# Shaping a nanobody against a helical face of VapC

A surface crowded with charges is a difficult thing to grip, because each charged group gives up favorable contact with water when it is buried. The site studied here, on the bacterial ribonuclease VapC, posed that problem: its helices presented acidic and basic side chains with a few aromatic ones among them. Structures and outcomes alike came from computation, and no affinity was measured.

Target sequence: MKRFVDTNVLVYAYDRSAGEKHRAARALVEELWRTGEGCLSVQVLQEFYVSVTRKVRRPVSREEATGMVEDFLSWTVHSPLGRDVVHAAELGRRESLSFWDAMILTSARTLGCGVLLSEDLNPGQSYDGVKVVNPLRRESE

Starting nanobody: QVQLQESGGGLVQPGGSLRLSCAASGTDFSRALLGWYRQAPGKERELVASINLGGTIMYAESVEGRFTISRDNVKNTLYLQMNSLKPEDTAMYYCRDMKKGSWGQGTQVTVSS

This is the structural model for those sequences.
Amino acid sequence: MKRFVDTNVLVYAYDRSAGEKHRAARALVEELWRTGEGCLSVQVLQEFYVSVTRKVRRPVSREEATGMVEDFLSWTVHSPLGRDVVHAAELGRRESLSFWDAMILTSARTLGCGVLLSEDLNPGQSYDGVKVVNPLRRESE
Amino acid sequence: QVQLQESGGGLVQPGGSLRLSCAASGTDFSRALLGWYRQAPGKERELVASINLGGTIMYAESVEGRFTISRDNVKNTLYLQMNSLKPEDTAMYYCRDMKKGSWGQGTQVTVSS
């Protein structure tokens, strides 16, 4: 089953300072490399690059980040079209989502992903056939 | 077409060492994302280590500090140095071009007293 990976999940896989979230995200990304079921978008890759080079506690070099992005180009990667912006704006208004979250969901839907792996949306909720799942949360209750 | 051939497996006692080699052809070795995977009986293949074009390396937690991945772009060969081997390292070990999804035939590593 194709699974779309949100930016923060991807970043945690490369941020050792994130503790348990790092371990969980790393295991997930390794599984997706093995199965070939991982999906991303240009937006996710852009946000990933900025995060790992500037925002994480131990930034990687620009050269290292570029290599990581190049590796991820072998995954299924959505390049948004202008029409996708319109669809995301409509989805965001209808579902009371931020525009950026709606863009992520629009990309996941366009790639035919049944699942969006994200920490920040409403886990368990479905949007246009895309179910949001938080892969990093260890639920005690 | 990518062709991958592993060698260097064998039987070794706990605490011992082995060095695996993977000869690659039909791939842009210098730009590949290369990895070693292993599969114990009844389990899924798991990533052991990977190395990309920029030299960025990732290890599975279970092998970090004991195994070392490296590559020789002149010889088009990927290596896995395995030290301090444990019985739980017993598996078939596979070389993979992770971008192309290509697998080698595997080499058996058996760690037993």

Residues are numbered sequentially along each chain, without an antibody numbering scheme. Mutations always refer to the nanobody, whose binding loops are called CDR1, CDR2 and CDR3. Each variant was made from the running best and compared with it, beginning with the starting design.

## 1. L53Y

L53Y, in CDR2, was predicted to be beneficial. The original leucine only grazed the target's Glu70, whereas tyrosine packed against that residue and hydrogen-bonded to it. A longer side chain with a polar tip probably suited the carboxylate better than a purely hydrocarbon one. This variant became the running best.

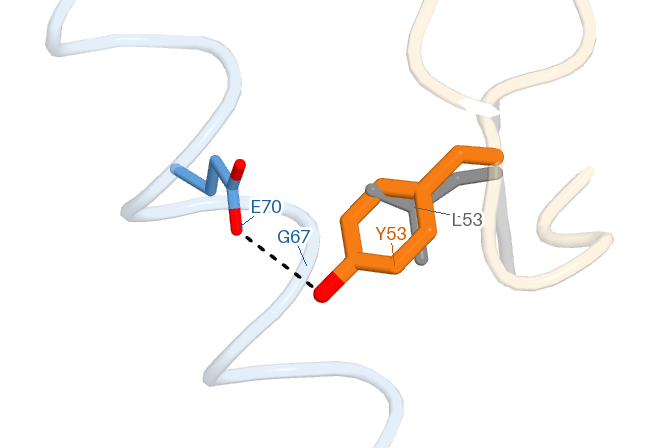
L53Y beside the target's Gly67 and Glu70, with the old side chain in gray, the new one in orange and target residues in blue. Each close-up shows one of several predicted models, with close polar atoms joined by dashes; only those that persist from model to model count as bonds in the text.

## 2. G55R

The prediction for G55R, also in CDR2, was neutral. Neither glycine nor arginine kept a steady contact with the target. Although acidic residues lay in the neighborhood, the added positive charge found no lasting partner, and the running best kept its glycine.

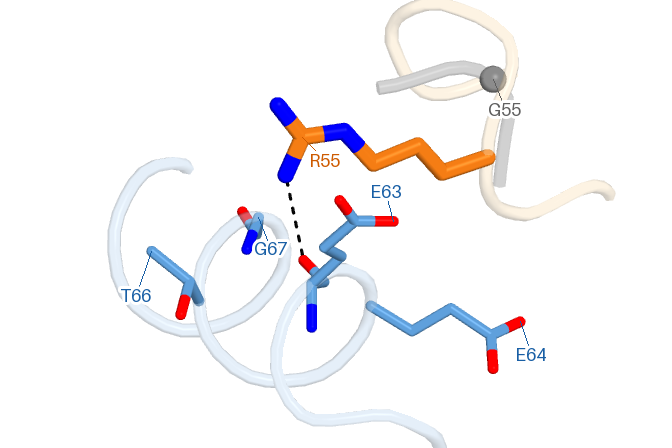
G55R with the target's Glu63, Glu64, Thr66 and Gly67.

## 3. Y59N

Y59N was predicted to be neutral and was not carried forward. The nanobody's Tyr59, in CDR2, made a backbone hydrogen bond to the target's Arg26, and asparagine preserved it. Because that bond used the main chain, the aromatic ring was apparently dispensable.

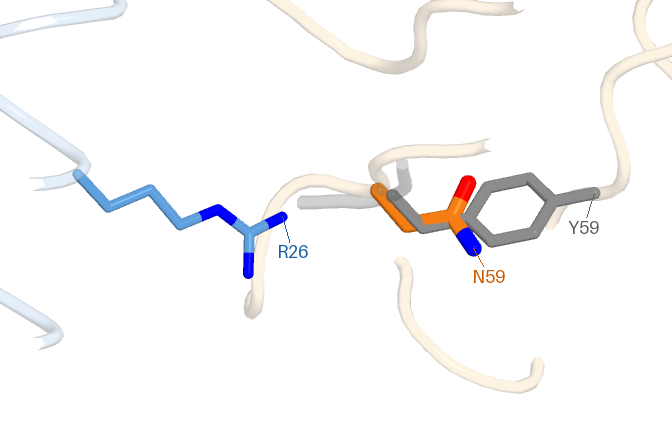
Y59N and the target's Arg26.

## 4. M58G

For M58G, the predicted effect was strongly deleterious. Methionine at this CDR2 position packed against the target's Tyr14 and Arg26, while glycine left only a glancing contact with Arg26. Methionine's flexible, nonpolar chain can fit against both an aromatic ring and the hydrocarbon stem of an arginine, and losing that packing probably explained the cost. The running best retained methionine.

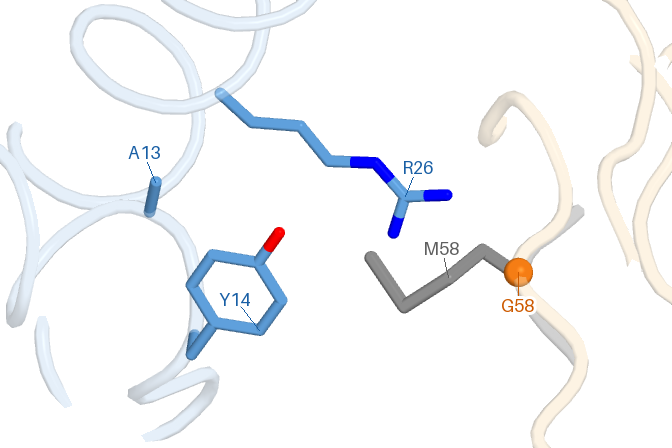
M58G with the target's Ala13, Tyr14 and Arg26.

## 5. M98I

M98I, in CDR3, was predicted to be strongly deleterious and was set aside. Both side chains packed on the target's Trp33, so the local contact did not explain the result. Elsewhere, the nanobody's Glu44 lost its salt bridge to the target's Arg34, and its Arg96 lost a hydrogen bond to the backbone of the target's Trp33. Its Thr56 gained packing on the target's Met68. Isoleucine branches close to the backbone and may have shifted how the nanobody sat.

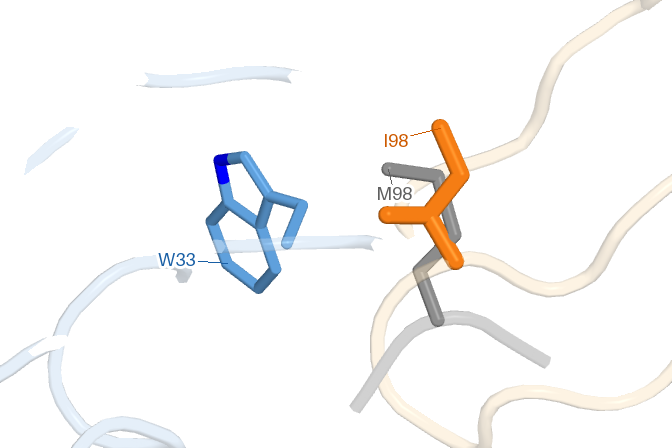
M98I and the target's Trp33.

## 6. R96Y

A strongly deleterious prediction followed R96Y, leaving the running best unchanged. In CDR3, arginine hydrogen-bonded to the backbone of the target's Trp33 and Arg34, but tyrosine scarcely reached either. The nanobody also lost the salt bridge from its Glu44 to the target's Arg34 and the packing of its Met58 on the target's Tyr14. Arginine can donate hydrogen bonds to several backbone carbonyls at once, which a single tyrosine hydroxyl probably could not replace.

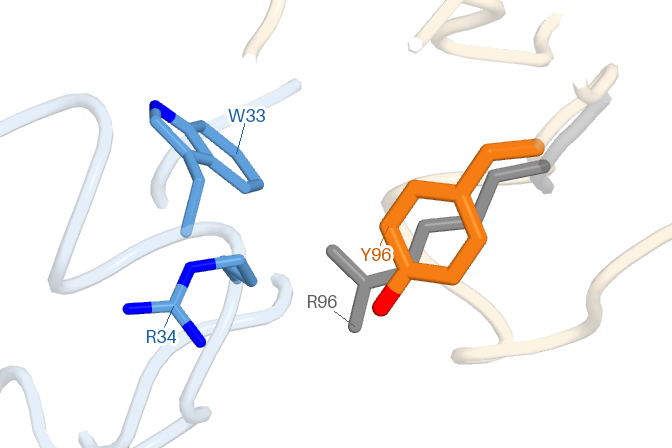
R96Y with the target's Trp33 and Arg34.

## 7. Y53R

Y53R was predicted to be beneficial and became the running best. Tyrosine's hydrogen bond and packing with the target's Glu70 gave way to a salt bridge. The nanobody's framework residue Arg45 also gained a backbone hydrogen bond to the target's Arg34. The progression from leucine through tyrosine to arginine suggested that this CDR2 position rewarded a polar partner for the carboxylate, especially a positive one.

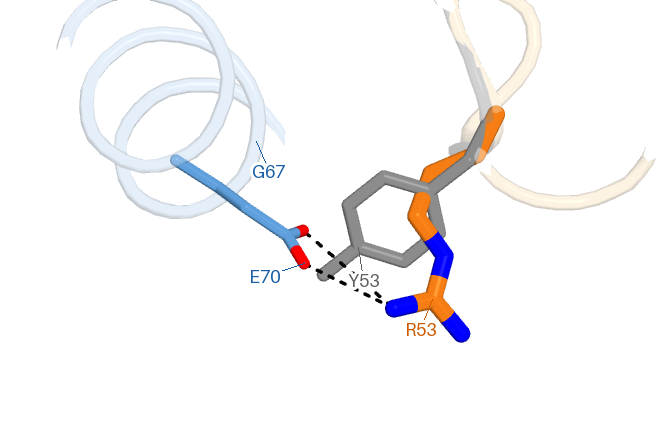
Y53R beside the target's Gly67 and Glu70.

## 8. L33I

In CDR1, L33I was predicted to be strongly deleterious and was discarded. Leucine had packed against the target's Trp33 and Asp71. With isoleucine, the complex could not be modelled with confidence, so no new contacts could be assigned. The two side chains are isomers that differ in where they branch, which suggested that shape mattered here beyond hydrophobicity alone.

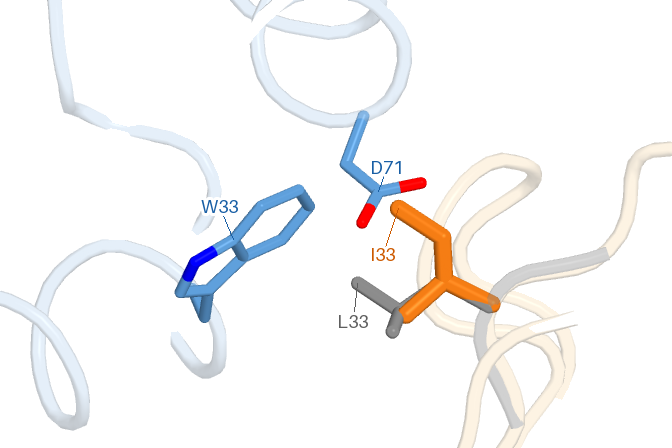
L33I laid onto the earlier design's pose, with the target's Trp33 and Asp71.

## 9. G55R

Made this time alongside the nanobody's Arg53, G55R was again predicted to be neutral. Position 55 formed no persistent target contact with either residue. The backbone hydrogen bond from the nanobody's Arg45 to the target's Arg34 disappeared without an evident penalty, hinting that it contributed little. Glycine stayed in the running best.

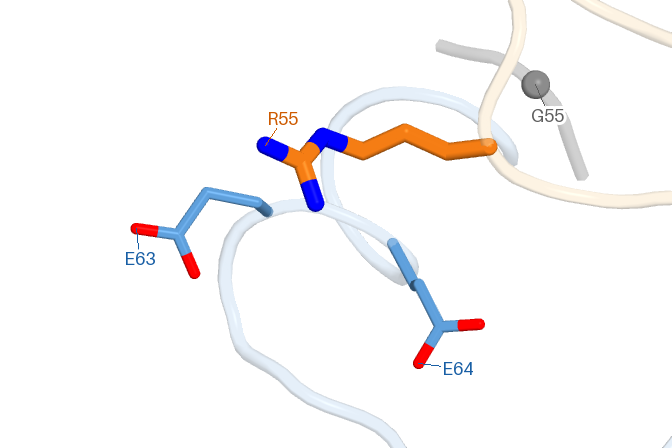
G55R with the target's Glu63 and Glu64.

## 10. Y59G

Removing a side chain with Y59G gave a neutral prediction, and the running best kept tyrosine. The backbone hydrogen bond to the target's Arg26 faded to a marginal contact. Taken with the asparagine variant, this suggested that neither the ring nor the hydrogen bond itself was essential at this CDR2 position.

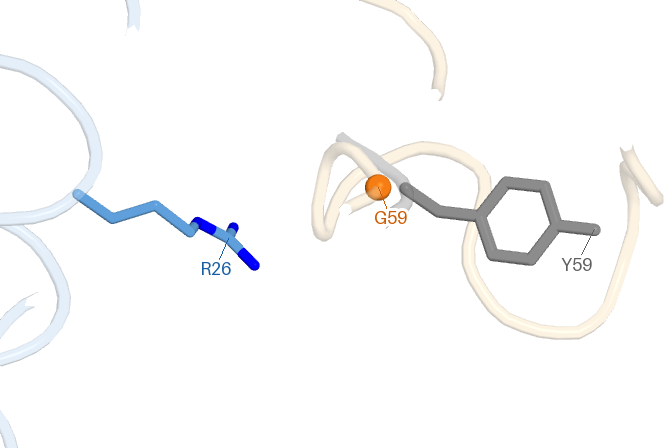
Y59G and the target's Arg26.

## 11. K99R

K99R, in CDR3, was predicted to be strongly deleterious and was not retained. Lysine packed on the target's Asp71 and Ser74 and formed a salt bridge with Asp71. Arginine kept only the packing on Ser74. The charge was unchanged, so the likely difficulty was geometric: the broad, flat guanidinium group may not have fitted where lysine's compact amine did.

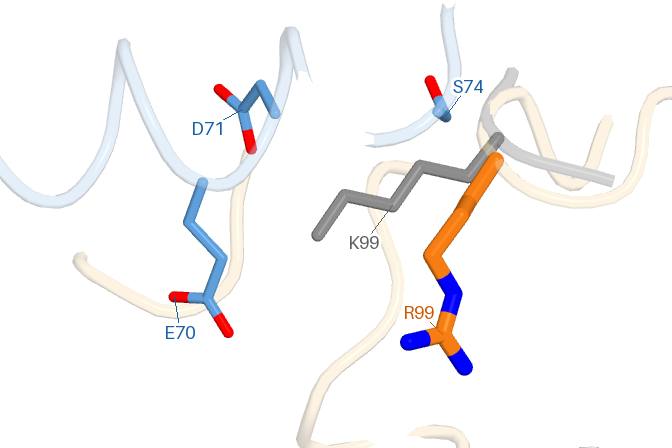
K99R with the target's Glu70, Asp71 and Ser74.

## 12. K99E

The charge reversal K99E was predicted to be strongly deleterious, so lysine remained. In place of the arrangement in which lysine met the target's Asp71 and Ser74, no reliable binding geometry emerged. Glutamate could not reproduce the salt bridge and would be expected to repel Asp71. Both substitutions at this position were consistent with a need for a precisely placed positive charge.

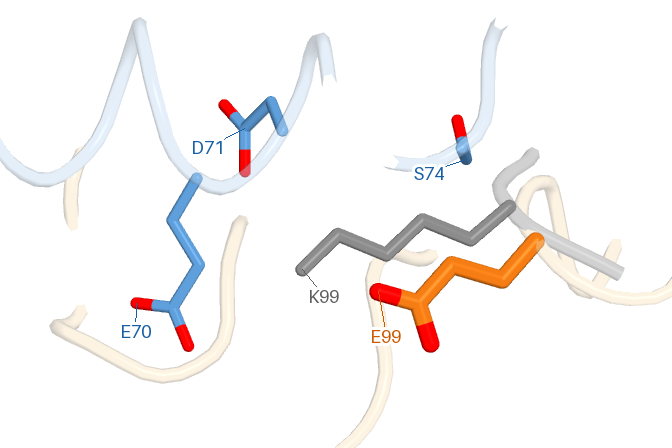
K99E with the target's Glu70, Asp71 and Ser74.

## 13. R96T

With R96T, the prediction was strongly deleterious, and the mutation was dropped. In the running best, arginine hydrogen-bonded to the backbone of the target's Trp33 and Arg34 and also packed on Arg34. Threonine made no steady target contact. Although it can donate a hydrogen bond, it was probably too short to span the gap.

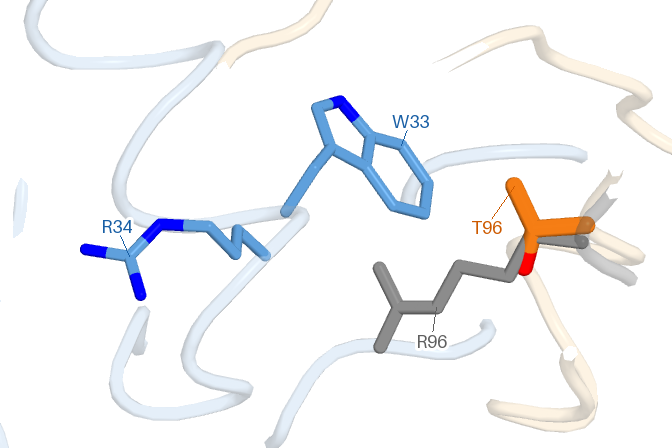
R96T with the target's Trp33 and Arg34.

## 14. G54P

G54P, in CDR2, was predicted to be beneficial and joined the running best. Glycine had no stable contact with the target, whereas proline packed on its Glu63 and Gly67. The nanobody's neighboring Arg53 gained packing on the target's Glu70, while its Glu64 lost a salt bridge to the target's Arg16. A glycine in a helix leaves room for close approach, which the proline ring seemed to exploit. Proline may also have stiffened the loop in a useful shape.

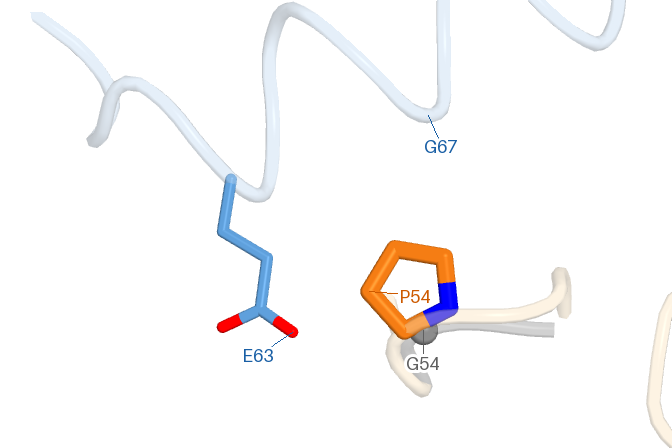
G54P beside the target's Glu63 and Gly67.

## 15. R96Y

On the background containing the nanobody's Pro54, R96Y was once more predicted to be strongly deleterious. Arginine's hydrogen bonds to the backbone of the target's Trp33 and Arg34 were replaced by fleeting contact, and the nanobody's Glu44 no longer packed on the target's Arg34. The changes in CDR2 had apparently not relieved the dependence on this arginine, which was kept.

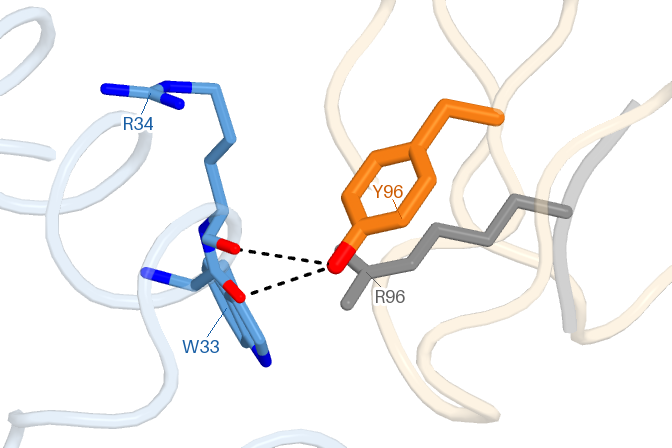
R96Y with the target's Trp33 and Arg34.

## 16. L33R

L33R was predicted to be strongly deleterious, and the running best stood. Leucine had nestled against the target's Trp33 and Asp71, but the arginine variant yielded no trustworthy placement on the target. Having an aspartate nearby was not enough to make a positive charge useful. As with isoleucine, a poor fit to the space that leucine occupied was a plausible cause.

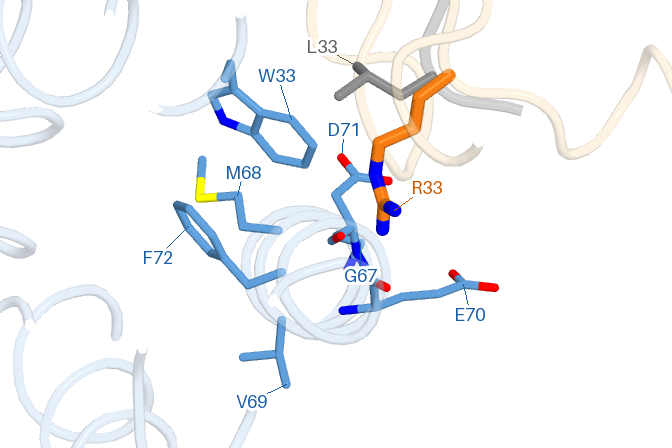
L33R laid onto the earlier design's pose, with target residues including Trp33, Glu70 and Asp71.

## The best design and what the target wants

The best design overall was variant 14, which differed from the start by L53R+G54P. It was predicted to be a large improvement on the starting nanobody, and its interface was modelled with confidence.

Final nanobody: QVQLQESGGGLVQPGGSLRLSCAASGTDFSRALLGWYRQAPGKERELVASINRPGTIMYAESVEGRFTISRDNVKNTLYLQMNSLKPEDTAMYYCRDMKKGSWGQGTQVTVSS

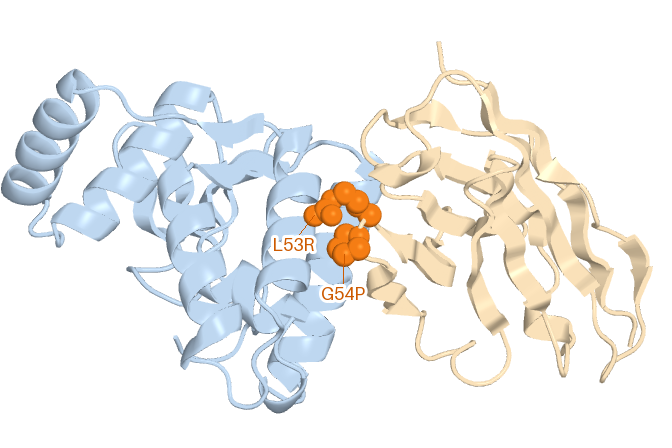
The whole final complex, with the target in pale blue, the nanobody in pale orange and the side chains that differ from the start as orange spheres.

The predictions favored well-placed positive side chains on the nanobody: arginine at 53 for the target's Glu70, lysine at 99 for its Asp71, and arginine at 96 for the backbone of its Trp33 and Arg34. They also favored nonpolar side chains of particular shapes, with leucine at 33 and methionine at 98 against the target's Trp33, methionine at 58 against its Arg26, and proline at 54 against its Glu63 and Gly67.

The nanobody's Arg31, Asn52 and framework residues Tyr37, Glu44 and Leu47 also contacted the target, but their importance went untested. Its positions 55 and 59 tolerated the substitutions tried without predicted gain.

The changes to avoid, according to the predictions, were removing the side chain at 58, reversing the charge at 99, putting arginine at 33, and replacing arginine at 96 with tyrosine or threonine. Even the seemingly conservative L33I, M98I and K99R were strongly disfavored, suggesting that this surface required the right shape and reach as well as the right chemistry.